User: A phenylalanine on a helix marks the site of interest on the phosphopantetheine-binding protein from Aquimarina algiphila.

The target sequence is: SIYVKLDKLPLSPNGKIDRKALPIPDIFYKQKDYVAPSSVLEVQLVEIWQEVLGIEKIGIHDDFFELGGNSLNAIKINSRVKKNLDLDIEIKSLFVFKTIGELASQIDFSEKQKAIKSNKQMLKKIEL

The starting minibinder, 63 residues long, is: SNNMTKAELRARIAFLKGYLIQLKGILKNLIEEGAEEEMIRQARQLKDWIEREIARLERRLAQ

Predicted starting complex, target first:
Amino acid sequence: SIYVKLDKLPLSPNGKIDRKALPIPDIFYKQKDYVAPSSVLEVQLVEIWQEVLGIEKIGIHDDFFELGGNSLNAIKINSRVKKNLDLDIEIKSLFVFKTIGELASQIDFSEKQKAIKSNKQMLKKIEL
Amino acid sequence: SNNMTKAELRARIAFLKGYLIQLKGILKNLIEEGAEEEMIRQARQLKDWIEREIARLERRLAQ
Repeated sequence: SIYVKLDKLPLSPNGKIDRKALPIPDIFYKQKDYVAPSSVLEVQLVEIWQEVLGIEKIGIHDDFFELGGNSLNAIKINSRVKKNLDLDIEIKSLFVFKTIGELASQIDFSEKQKAIKSNKQMLKKIEL
Repeated sequence: SNNMTKAELRARIAFLKGYLIQLKGILKNLIEEGAEEEMIRQARQLKDWIEREIARLERRLAQ
């Protein structure tokens, strides 16, 4: 956990939590696990998650629930993905694919399967 | 992968049950506050999926 070194809460003798005394966890954030978005879809998903979760730096392997995502955030993200990206993904996808990297890969896989079955030969002819 | 141990199954079930409790509260609040119908619909869809997923995992645990 990021807060393992804070085994004692920064409480005053009156029992009030001093939130300003809590260290900023820039050295305890999992920055060594950060992987930047590289595809258009990944960039778009990062931007949506940033807006909904209020977090500036989100890597594609960061777990939605470890970032503090809740059911309301999941609903808001799904709504924005549909509205802004015109992608109709099931609301359960954040519980199944938890990270942007996994979600993007599954979306790409699903789109490729549709293209292979229906339009692969036609698209090849157009591109020749 | 789907090669979950029984301990992993129990942990995932407990995780989903925790989120189901939270979601029921969220859904109640959305309805009382008059949230958009689409948000309420998606919250209900998520609740239904979580309930079905818990049942599915519990069946796997019993095998």

How should I read the comparisons between its variants?

Reply: Each variant is compared with the template, meaning the best design so far. All structures and binding outcomes are computed predictions, with no experiment behind them.

User: Summarise the binding consequence of F to Y at position 15.

Reply: Predicted binding is reduced. The mutation adds a hydroxyl to an aromatic ring on the binder's first helix. Neither design is placed reliably on the target, so contacts cannot explain the drop.

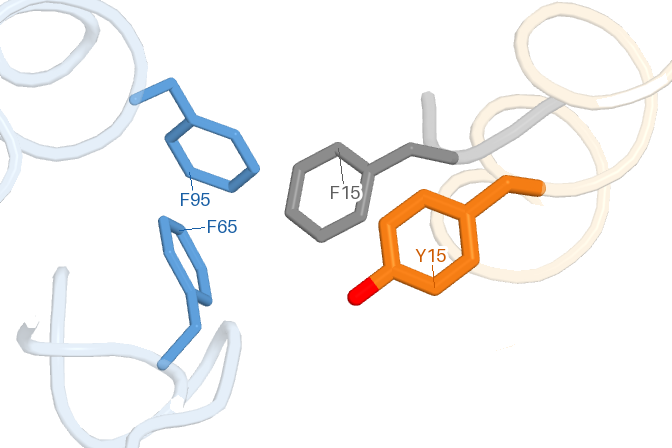
F to Y at position 15, with the old side chain in gray, the new one in orange, and target residues F65 and F95 in blue. The close-ups each come from a single predicted structure, whose polar contacts are dashed; the text counts only contacts that most of the models share.

User: What does L to F at position 46 do to complex formation?

Reply: Complex formation is predicted to be disfavoured. A bulkier, flat ring replaces leucine on the second helix, but without a dependable pose for either design, the cause is unclear. The template keeps L46.

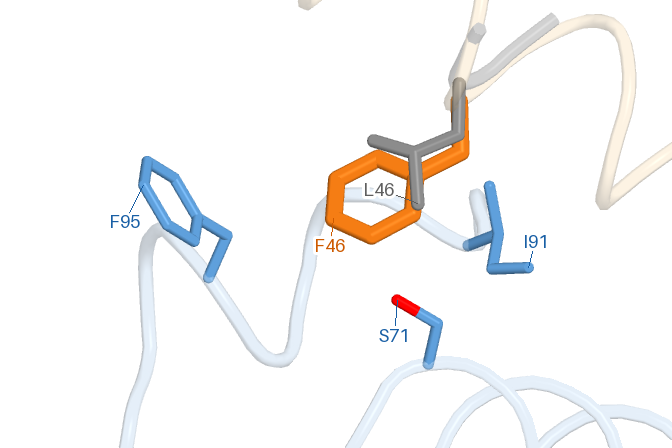
L to F at position 46 with target S71, I91 and F95, the old binder overlaid on the new pose.

User: Does M to N at position 39 leave binding unchanged?

Reply: No, modelled binding goes down. A flexible, nonpolar side chain on the second helix becomes a short, polar amide. The docking is uncertain before and after, so no particular contact can be blamed.

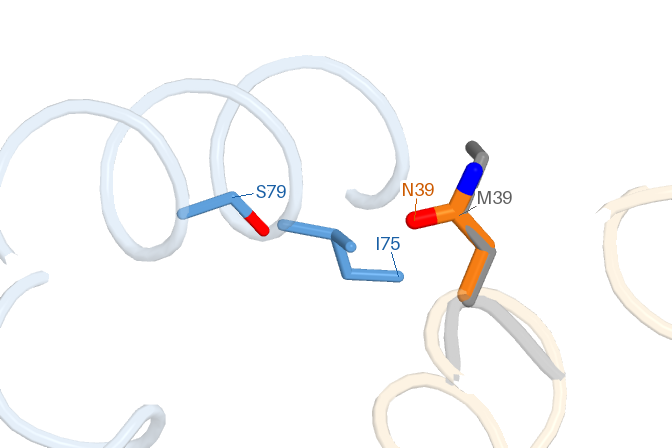
M to N at position 39 with target I75 and S79, the old binder overlaid on the new pose.

User: Is A to L at position 43 an improvement?

Reply: No, it is a predicted regression. Leucine adds hydrophobic bulk to the second helix, yet the binder still has no well-defined placement from which to read a reason. A43 stays.

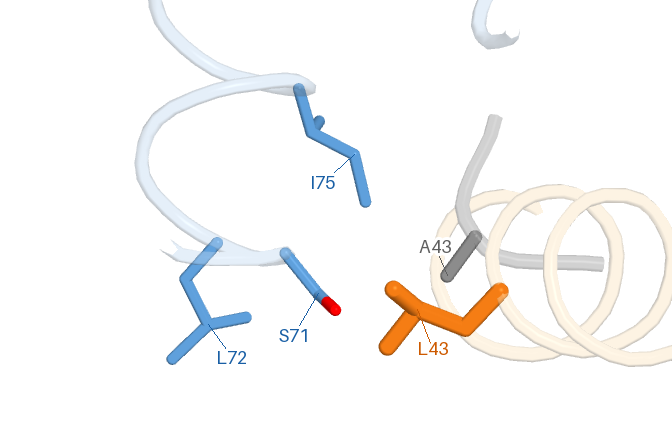
A to L at position 43 with target S71, L72 and I75.

User: Can the variant with W to Y at position 49 out-bind the template?

Reply: No, it is expected to fall short. This second-helix position stays aromatic but gets a smaller ring. Both poses are too uncertain to interpret, and the starting design remains the template.

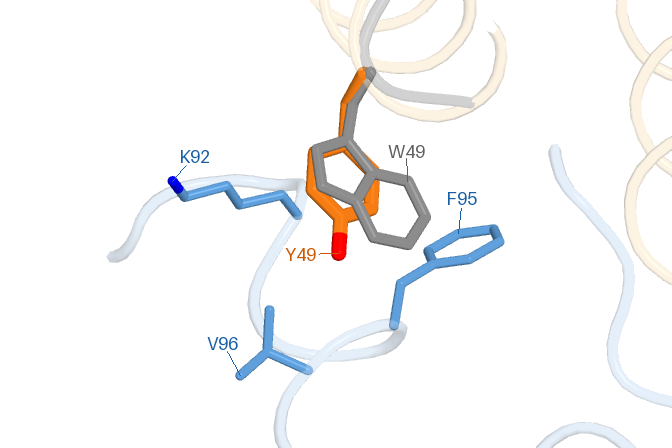
W to Y at position 49 with target K92, F95 and V96, the old binder overlaid on the new pose.

User: What is the binding consequence of Y to H at position 19?

Reply: Predicted binding is greatly enhanced. With tyrosine at this first-helix position, the binder has no reliable placement. With histidine it settles into a defined pose, and H19 rests against the target's F65 and F95. The smaller ring plausibly fits beside these phenylalanines where tyrosine is too long. This variant becomes the template.

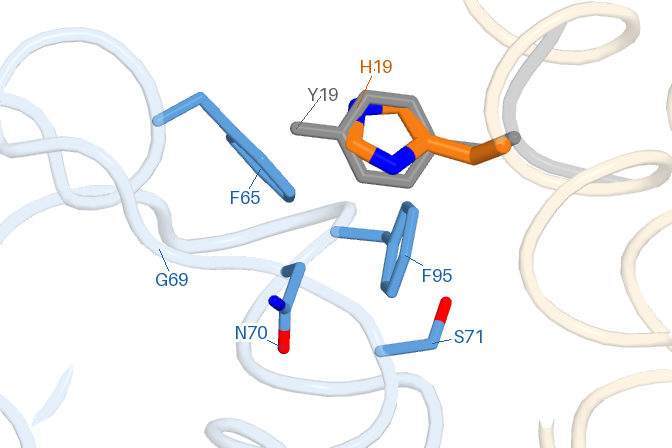
Y to H at position 19 with target F65, G69, N70, S71 and F95.

User: Predict the effect of Q to L at position 42 on complex formation.

Reply: Complex formation is predicted to be favoured. On the binder's second helix, Q42 hydrogen-bonds to target N78 and touches I91. Leucine gives up the hydrogen bond, keeps I91 and adds contact with target I75 and S79. A nonpolar side chain seems to suit the two isoleucines well enough to outweigh the lost bond. The template now carries both H19 and L42.

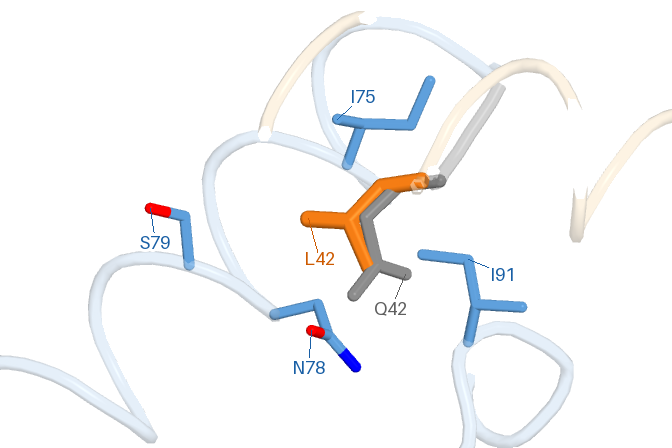
Q to L at position 42 with target I75, N78, S79 and I91.

User: Is binding the same after W to L at position 49?

Reply: No, computed binding goes down sharply. The binder's W49 lies across target K92, F95 and V96, whereas leucine reaches only K92. Elsewhere, binder Q45 picks up target I91, while binder L42 loses I91 and binder L46 loses target S71. The broad indole probably covers a surface that leucine cannot span, so hydrophobicity alone appears insufficient. W49 stays.

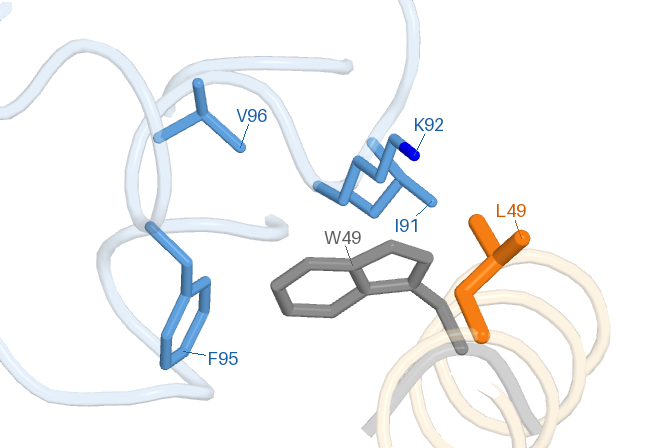
W to L at position 49 with target I91, K92, F95 and V96.

User: Does E to D at position 37 improve binding?

Reply: No, predicted binding is neither better nor worse. Neither acidic residue makes lasting contact with the target from this spot on the second helix, which may be why shortening the side chain matters so little. The template keeps E37.

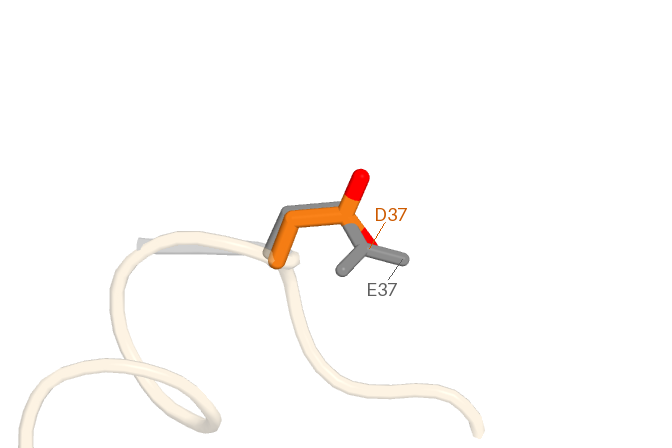
E to D at position 37, with no target residue near enough to be drawn.

User: Can I to M at position 50 beat the template?

Reply: No, the prediction is a tie. Both side chains reach from the second helix to target F95. A branched and an unbranched nonpolar residue apparently serve that contact about equally, and I50 is retained.

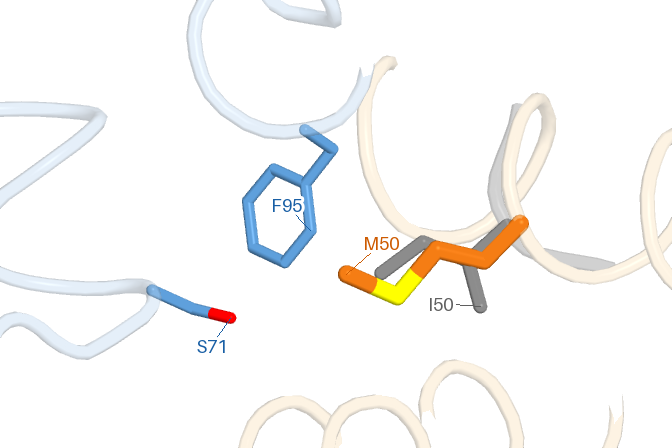
I to M at position 50 with target S71 and F95.

User: Sum up what L to I at position 46 means for binding.

Reply: Modelled binding is greatly reduced. Binder L46 nestles among target S71, I75, I91 and F95. Isoleucine keeps the hydrophobic partners but loses S71, and binder F15 on the other helix loses target F95. The two side chains are the same size, but isoleucine branches closer to the backbone, which may disturb how the binder seats. Since phenylalanine also fares worse in the starting design, leucine's shape seems to matter here. L46 stays.

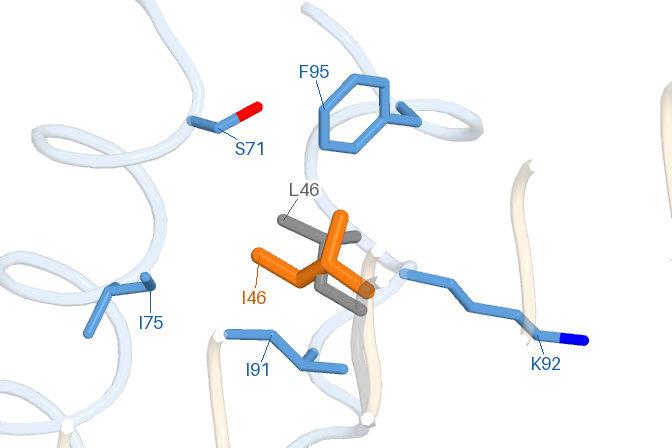
L to I at position 46 with target S71, I75, I91, K92 and F95.

User: How does complex formation respond to W to D at position 49?

Reply: It is predicted to be strongly disfavoured. Aspartate still touches target K92 but loses F95 and V96, and binder Q45 again takes the place of L42 against target I91. Any attraction to the lysine seems unable to make up for the lost packing. Tyrosine, leucine and aspartate all trail tryptophan, suggesting that this position needs its large ring system, which the template keeps.

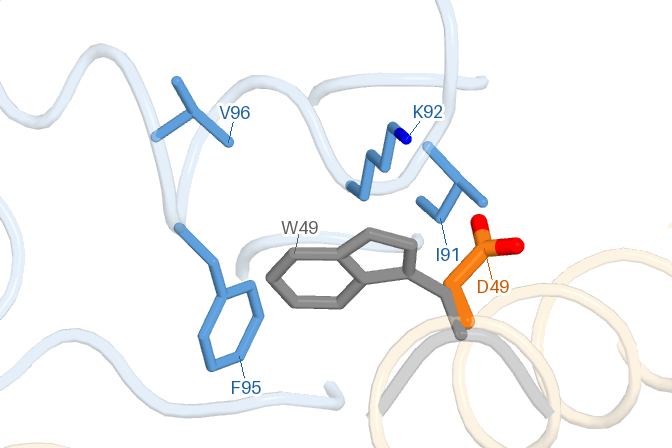
W to D at position 49 with target I91, K92, F95 and V96.

User: Does I to V at position 26 leave binding unchanged?

Reply: Yes, it is essentially unchanged in the prediction. On the first helix, I26 meets target S71 and L72, while the shorter valine meets only L72. Reaching the serine from here looks dispensable. The mutation is not carried forward.

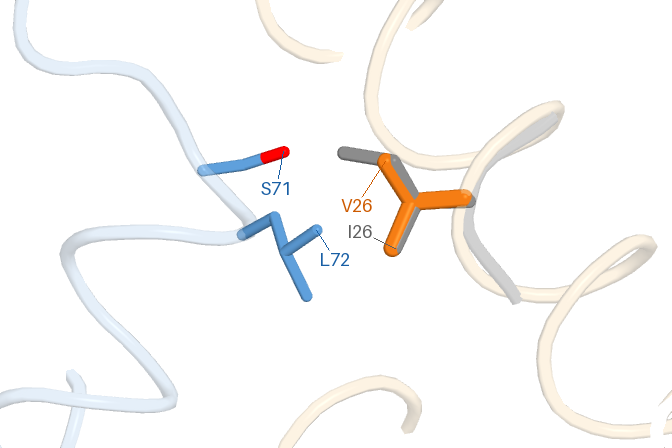
I to V at position 26 with target S71 and L72.

User: Does R to K at position 12 represent an improvement?

Reply: No, expected binding is about the same. R12, on the first helix, hydrogen-bonds to the backbone of target F95 but also sits near the positive charge of target K98. Lysine has no persistent contact with the target. Losing the bond and easing the repulsion may cancel out, or both may be minor. R12 remains.

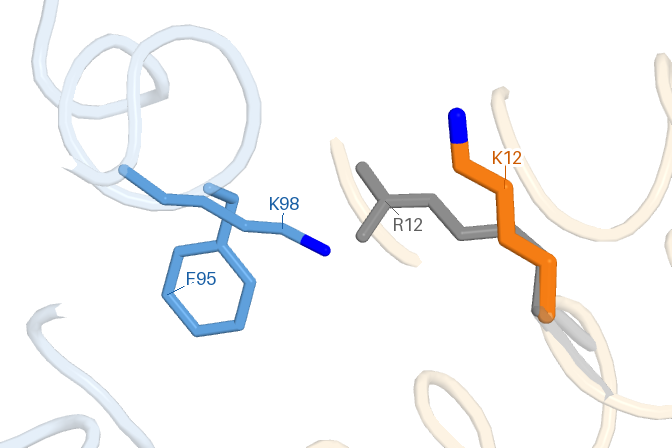
R to K at position 12 with target F95 and K98.

User: Can the variant with F to W at position 15 out-bind the template?

Reply: No, they are predicted to tie. Either ring lies against target F65 and F95, although with tryptophan the binder's R12 loses its hydrogen bond to the F95 backbone. There seems to be room for a larger aromatic but no net reward, so F15 stays.

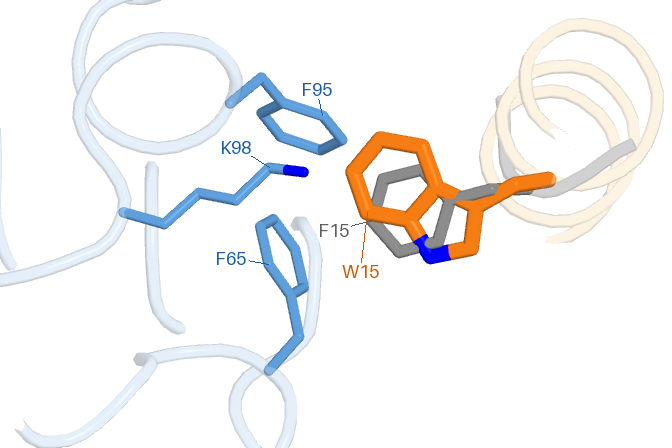
F to W at position 15 with target F65, F95 and K98.

User: Summarise the effect of M to I at position 39.

Reply: Computed binding is unaltered. Both residues touch target I75, and binder I26 loses its contact with target S71 at no evident cost. Together with the poorer result for asparagine in the starting design, this hints that nonpolar character matters more here than exact shape. The template keeps M39.

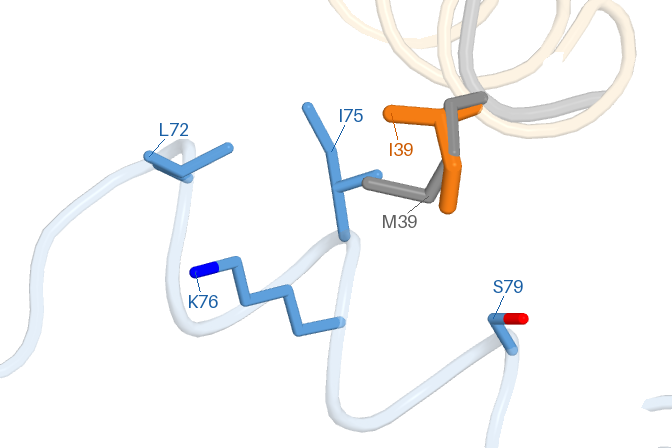
M to I at position 39 with target L72, I75, K76 and S79.

User: Which design ranks highest overall?

Reply: The one combining Y to H at position 19 with Q to L at position 42. Its predicted binding is far better than that of the starting design, and its interface is modelled with confidence.

Its sequence is: SNNMTKAELRARIAFLKGHLIQLKGILKNLIEEGAEEEMIRLARQLKDWIEREIARLERRLAQ

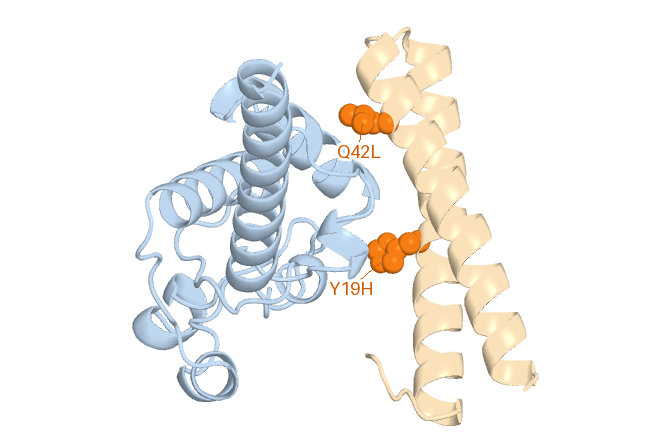
The whole final complex, with the target in pale blue, the binder in pale orange, and the side chains that differ from the start as orange spheres.

User: What does this target want from a binder?

Reply: The predictions favour a closely fitted, mostly nonpolar face formed by two helices. Target F95 is its centre, surrounded by binder F15, L16, H19, L46, W49 and I50. Binder M39, L42 and L46 cover target I75, while binder L23 and I26 lie along the patch formed by target S71 and L72.

The clearest preferences on the binder are a compact histidine ring at 19, leucine at 42 to meet target I75 and I91, leucine's particular shape at 46, and tryptophan at 49 to span target K92, F95 and V96. Other positions are more forgiving, with K12, W15, V26, D37, I39 and M50 each tolerated singly.

The predictions argue most strongly against tyrosine at 19, isoleucine at 46, and leucine or aspartate at 49. They also disfavour glutamine at 42, despite its hydrogen bond. Y15, N39, L43, F46 and Y49 rank lower too, though only the uncertainly placed starting design provides that evidence.